The starting design is a 94-residue minibinder modelled against the methylated-DNA-[protein]-cysteine S-methyltransferase DNA binding domain-containing protein from Corynebacterium. All structures and outcomes here are computed predictions, and no affinity has been measured.

Target sequence: MVESLELSDATERVLQACERIPSGCVASYGEVGVQAGLGARQVGRIMREHGHLVCWWRVVRADGSSAVADRARAHWDEEGIAHDGERVDMRAHRFEWDG

Starting design: GSTYVVEFVKGDGVLEIKVIQYDNGNVTIVASKYPKSSKGKNSKRKRQVVTLPKSDKKLSKKDFEKLIEEHRDNMYDFIKDFPDVPPKVISFSQ

Predicted starting complex, target first:
């Protein structure tokens, strides 16, 4: 089945914020939310549905943890993002947003 | 996974078409249109996602080009405003 969907403005704002995070950096759902004008919970819902379109492993919880750490670890290793298997080192890798 | 990216440019307008084959065989076409002036900025990008049947075959560059042509109608509102000529290939990665 071929399905076509134009993404909503809210989804676009989230995905575009995520795309600004360079390799080797991470941001929290709340920080993405600030950029997108949305709460962290809504960002989480959008990322579950559409995160596969972007570098989703660069978005983590504020403490560096991820519900999908098992899938993210290879990406973190590839990009040199320090972690203990469950949590990214946020102090070392947090992206500094412009502003 | 594998990706194939082409670009059409008309004036300030950019149409980027990206075809992704994920490791599990899922295939997605992502059409993005935006002004050049908004590149790297959090505004004005519009994205259309076309989900295709899964493919167990590893898609070649020629396969990706064929998929874009076969599914133009699913992206017509994005493509109609860009030139008839072949797009510029930006990247092909496997």

The binder lays its fourth strand along the target's N-terminal segment, with backbone hydrogen bonds from binder R47, V49 and T51 to target L7, L5 and E3, respectively. Along this strand, binder K46 forms a salt bridge with target D9, Q48 hydrogen-bonds to target S4, and V49 packs on target L7. Binder R47 also packs against target L7, E12 and L15 and forms salt bridges with E12 and E19. Around the strand, binder Y22, R45 and N74 make hydrogen bonds with target H52, Q16 and S4, respectively, while binder L52 and H71 rest on target V2.

## Design 1

With Y22S, R47H and T51R, the design ranks worse than the starting sequence, which remains the parent. No reliable pose emerges, so explanations rest on the old contacts. Serine probably cannot reach the target H52 backbone as tyrosine does, and the shorter, mostly neutral histidine is a poor substitute for arginine beside target E12 and E19.

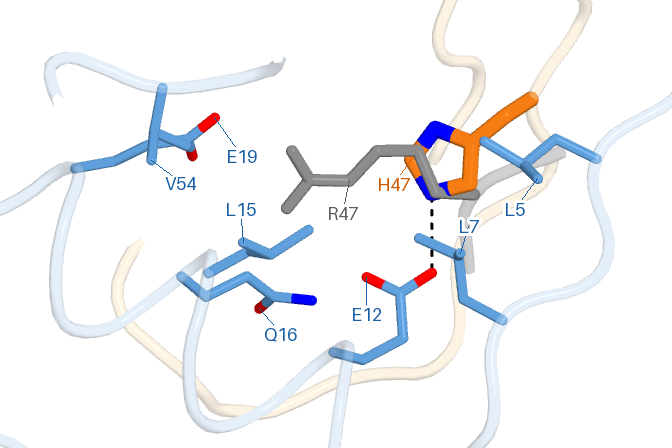
R47H near target L7, E12, L15 and E19, with the old side chain gray, the new one orange and target residues blue, as in all close-ups. Here and below, any dashes link polar atoms that lie close in one sampled model; some don't hold up in repeat predictions, and the text doesn't count them.

## Design 2

The combination V30I, R47Y and V49L scores far below the parent sequence, and its placement is uncertain. Binder V30 only grazes target L53, so the strand mutations are likelier causes. Tyrosine removes the charge facing target E12 and E19, while leucine, less suited to strands than valine, may disturb the pairing with target L5.

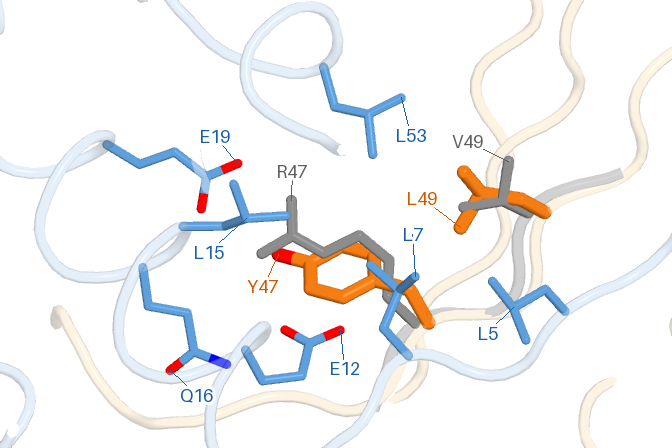
R47Y and V49L, laid onto the earlier pose, with target L5, L7, E12 and E19.

## Design 3

N42D and Q48E greatly reduce predicted binding, leaving no trustworthy pose. In the parent sequence, binder N42 lies loosely against target Q16, A17 and R20, and Q48 hydrogen-bonds to target S4. Both mutations turn an amide into an acid near an already acidic surface, and repulsion between binder E48 and target E6 is plausible.

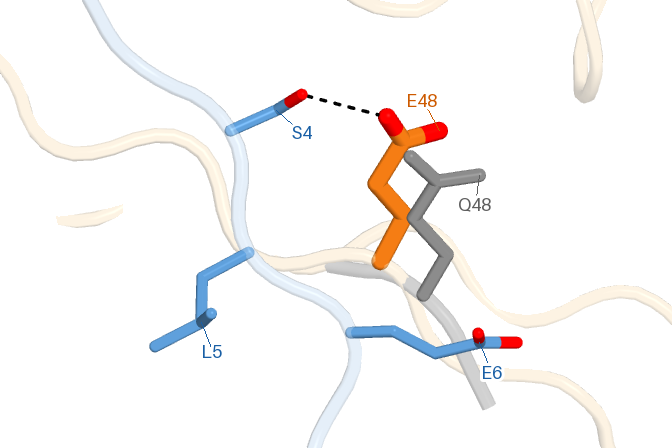
Q48E beside target S4, L5 and E6.

## Design 4

Carrying T28V and F64M, this design ranks better and becomes the parent sequence. Binder residue 28 just brushes target L53 before and after, and residue 64, in the first helix, has no persistent target contact. Elsewhere, binder F78 gains packing on target E6. A small adjustment of the binder's fold could be responsible, but the mutated residues' own contacts do not explain the gain.

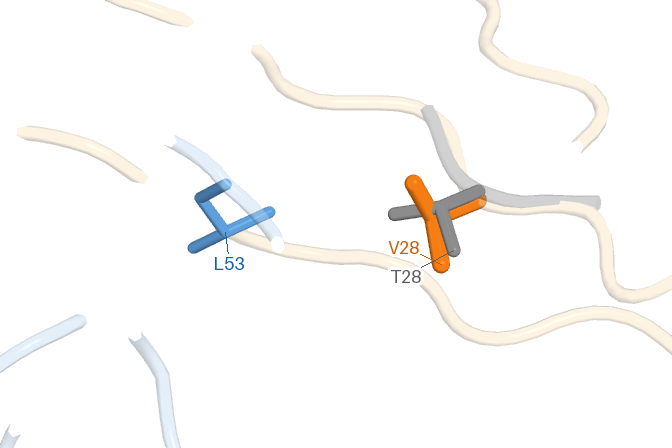
T28V next to target L53.

## Design 5

Predicted binding improves with K41P, K44P and Q48F, and all three are carried forward. Binder Q48 had hydrogen-bonded to target S4 and packed on E6, whereas F48 lies across S4, L5 and E6. The backbone hydrogen bond between binder N74 and target S4 also disappears, suggesting that broad aromatic packing can make up for polar contacts here.

The prolines may contribute by stiffening their loop, although binder P41 only skims target Q16 and R20 and P44 makes no lasting contact.

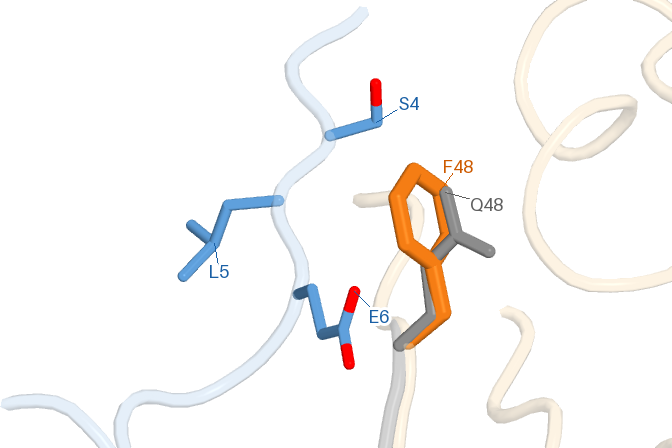
Q48F with target S4, L5 and E6.

## Design 6

R47Y together with H71L scores below the parent sequence. Binder Y47 still packs on target L7, E12 and L15, and hydrogen-bonds to E19 and the Q16 backbone. However, the salt bridges and the backbone pairing with target L7 are gone, so filling the space appears insufficient. Binder L71 keeps histidine's packing on target V2.

Elsewhere, binder K18 and I20 gain contacts with target L53, but L52 leaves target V2 and F78 leaves target E6. Binder E16 also comes close to the like-charged target E19.

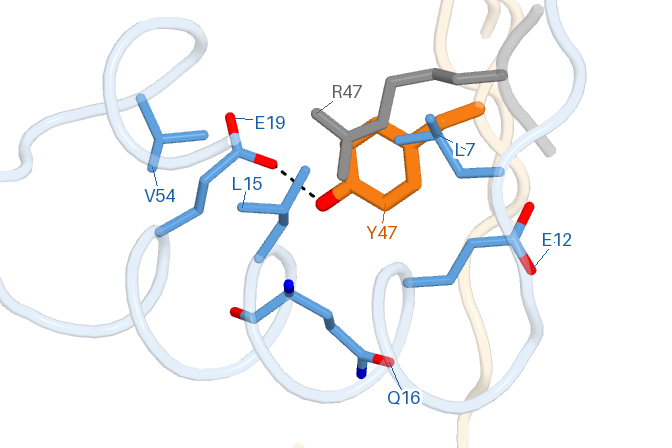
R47Y among target L7, E12, L15, Q16 and E19.

## Design 7

The design with P41Y, R45Y and F48Q ranks far worse than the parent sequence. Binder Y41 has no stable contact, and Y45 lacks the backbone hydrogen bond that R45 made to target Q16. Restoring Q48 brings back the hydrogen bonds from binder residues 48 and 74 to target S4, but gives up packing on S4 and L5. This fits a preference for phenylalanine, though the loop mutations may share the cost.

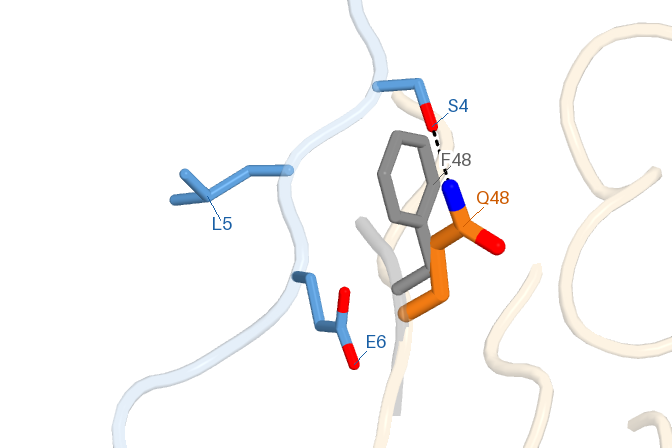
F48Q beside target S4, L5 and E6.

## Design 8

R45Y, R47Q and N74T cause a large drop in predicted binding, and the binder adopts a different pose. Binder Q47 packs on target L7 and hydrogen-bonds to its backbone, but no longer engages E12, L15 or E19. Binder Y45 loses the link to target Q16, and T74 loses a slight contact with target V2 and S4. The arginines may help hold the binder against the target helix.

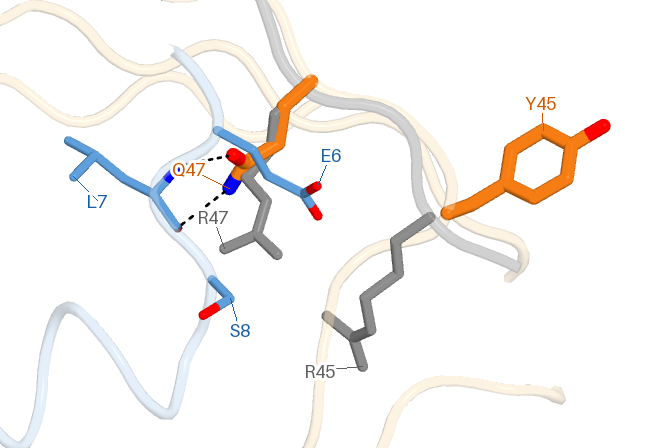
R47Q and R45Y with target E6, L7 and S8, the old binder laid onto the new pose.

## Design 9

Pairing R47H with F48I puts the design far below the parent sequence, without a dependable pose. Histidine again replaces the arginine that bridges target E12 and E19. Isoleucine is hydrophobic and suits a strand, but may not cover target S4, L5 and E6 as a flat ring does.

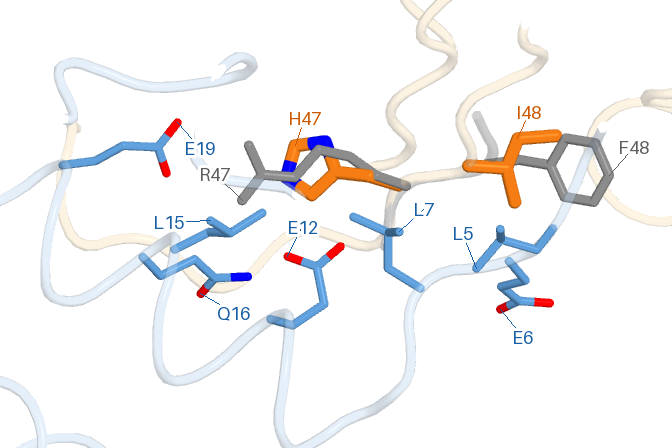
R47H and F48I, laid onto the earlier pose, with target L5, E6, L7, E12 and E19.

## Design 10

R47S, V49G and L52F rank far worse, and the binder cannot be placed with confidence. Serine and glycine remove most of the side-chain bulk that covers target L7, and glycine probably loosens the strand that pairs with target L5. Binder F52 also puts a larger group where leucine packs on target V2.

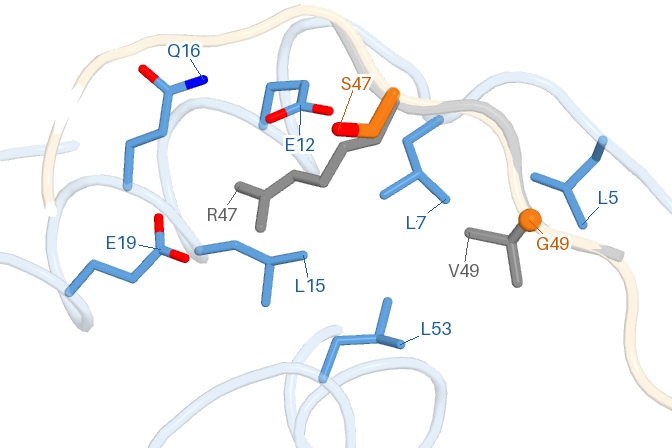
R47S and V49G, laid onto the earlier pose, with target L5, L7, E12 and L15.

## Design 11

Predicted binding is sharply reduced by V30I and V49N, and the pose is unresolved although binder R47 is retained. Since binder V30 has only a marginal contact with target L53, suspicion falls on residue 49. Asparagine favors strands less than valine and would set a polar amide against hydrophobic target L7.

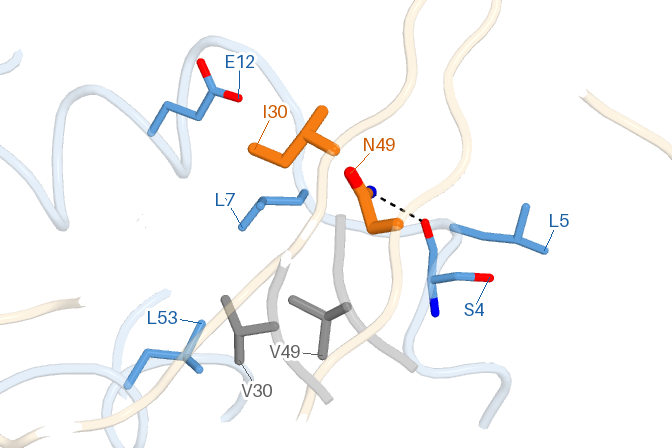
V49N and V30I with target S4, L5, L7, E12 and L53.

## Design 12

A design bearing Y22H, F48D and L52S scores far below the parent sequence and has no convincing pose. Each mutation shrinks a packing residue: binder Y22 lies on target H52, F48 on target S4 to E6, and L52 on target V2. Aspartate would additionally bring negative charge close to target E6.

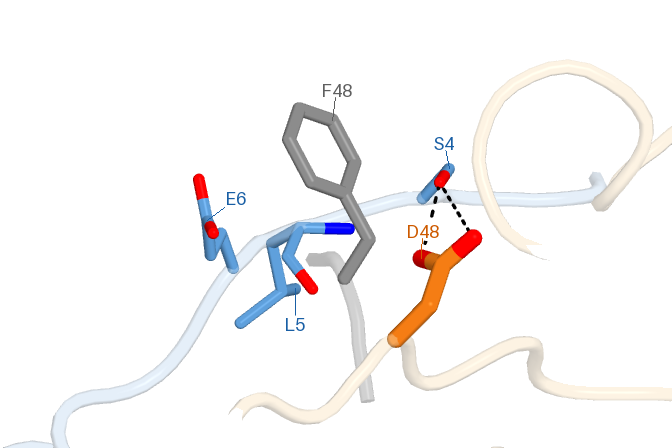
F48D near target S4, L5 and E6.

## Design 13

With K46R, R47T and F78K, the ranking is far worse and the binder's position is in doubt. K46R conserves charge at a site that, in this parent sequence, only lightly contacts target E6 and E12. More likely causes are that threonine cannot span the distance to target E12 and E19, and that binder residue 78 loses the ring that packs on target E6.

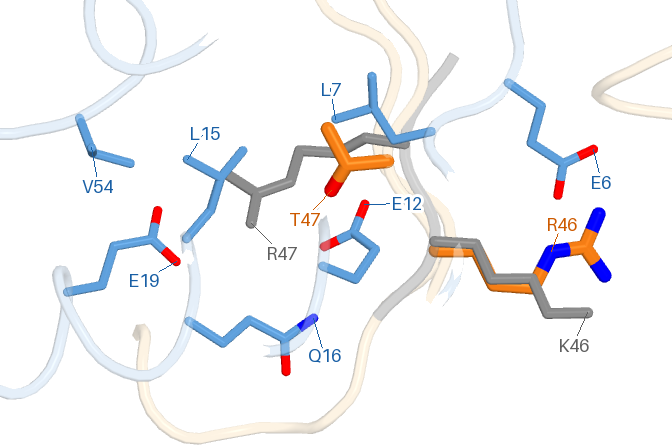
R47T and K46R, laid onto the earlier pose, with target E6, L7, E12 and E19.

## Design 14

N24D and K61E leave predicted binding essentially unchanged, and the parent sequence is kept. Neither binder position contacts the target consistently, before or after. Added negative charge thus seems tolerable at these sites away from the interface.

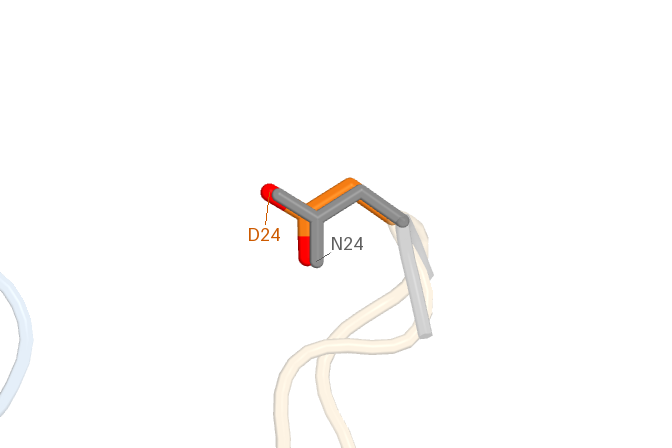
N24D, with no target residue close enough to be drawn.

## Design 15

The loop mutations P41N and S43G score above the parent sequence and are adopted. Binder N41 loses proline's faint contact with target Q16 and R20, while G43 remains at the edge of target Q16, as serine was. These contacts do not account for the improvement. Asparagine and glycine both accommodate turns, so the loop leading into the pairing strand may be less strained.

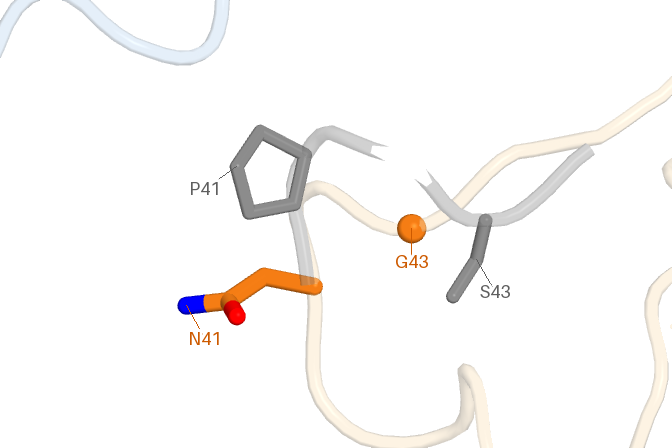
P41N and S43G, with the old binder laid onto the new pose and no target residue close enough to be drawn.

## Design 16

Y22E combined with K46N ranks far worse. In the current parent sequence, binder K46 forms a salt bridge with target D9, whereas N46 merely brushes target E6 and E12. Binder E22 retains neither tyrosine's packing on target H52 nor its hydrogen bond to that residue's backbone. Either loss could matter, as could the added net negative charge facing an acidic target.

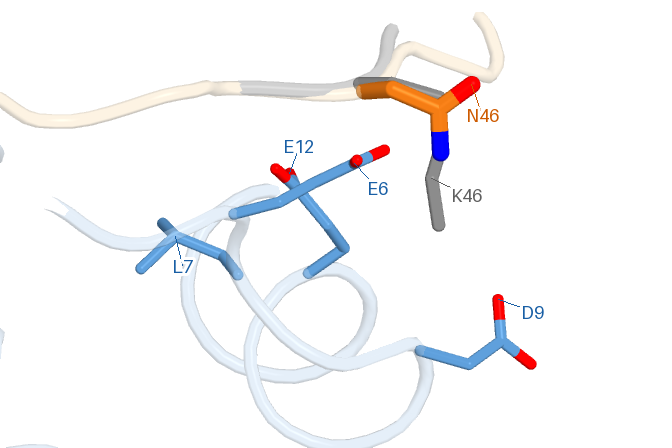
K46N with target E6, L7, D9 and E12.

## Design 17

Predicted binding falls steeply with K46N and R47E, and no credible pose is found. The pair removes the positive charges that meet target D9, E12 and E19. Glutamate at binder position 47 would probably be repelled by the same acids that attract arginine.

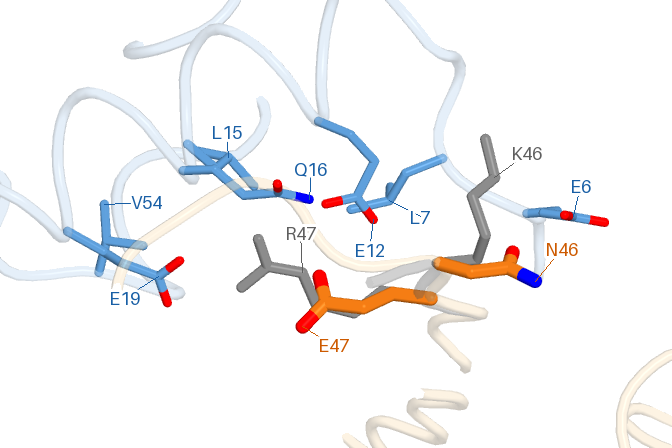
R47E and K46N, laid onto the earlier pose, with target E6, L7, E12 and E19.

## Design 18

G43N, R47V and L52F score far below the parent sequence, with the pose left uncertain. Valine suits a strand but has neither the length nor the charge to pair with target E12 and E19. The mutations at binder G43, near target Q16, and L52, on target V2, may add to the loss.

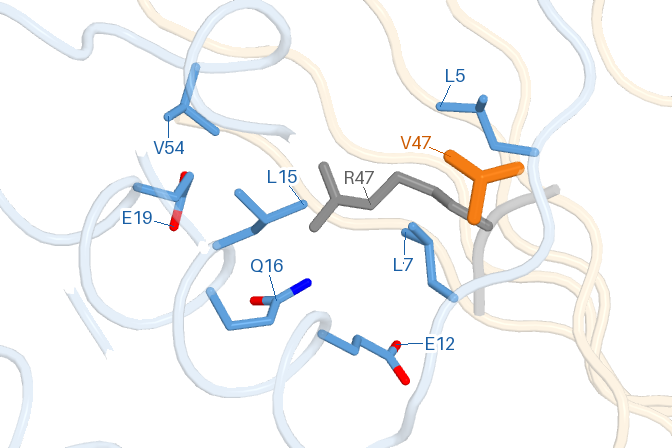
R47V among target L7, E12, L15 and E19.

## Final design and target preferences

Design 15 is the best overall. It ranks far better than the starting design and has a confidently predicted interface, differing by T28V, K41N, S43G, K44P, Q48F and F64M.

Final sequence: GSTYVVEFVKGDGVLEIKVIQYDNGNVVIVASKYPKSSKGNNGPRKRFVVTLPKSDKKLSKKDMEKLIEEHRDNMYDFIKDFPDVPPKVISFSQ

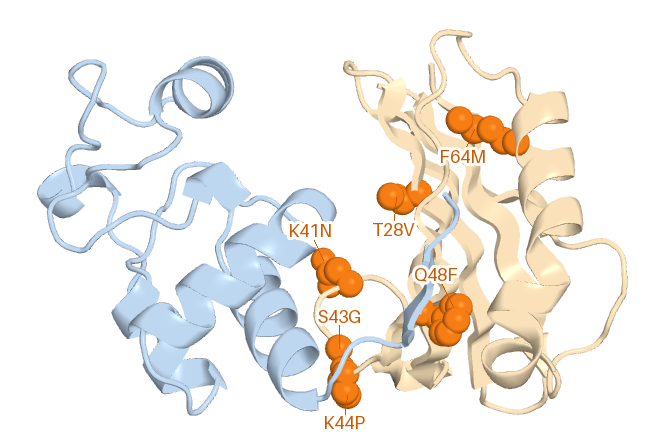
The final complex, with the target pale blue, the binder pale orange and side chains that differ from the start as orange spheres.

The predictions favor a binder strand whose residues 47, 49 and 51 pair with the backbone of target L7, L5 and E3. Binder position 47 is best served by arginine, whose long chain packs on target L7, E12 and L15 while its charge meets E12 and E19. Every design that replaces it ranks worse, though each carries other mutations too, so its importance is inferred from the pattern.

On the same strand, the favored residues are a lysine at 46 for target D9, a flat aromatic ring at 48 across target S4 to E6, and a compact, strand-forming valine at 49 against target L7. Supporting contacts come from binder Y22 on target H52, the R45 backbone at target Q16, V50 on target S4, L52 and H71 on target V2, and F78 on target E6. The loop at binder positions 41 to 44 appears open to tuning despite making little contact.

The predictions argue against acids at binder positions 22, 47 and 48, against short or uncharged residues at 47, and against glycine, asparagine or leucine at 49. They favor keeping positive charge opposite the target's acidic helix and nonpolar packing along its N-terminal strand.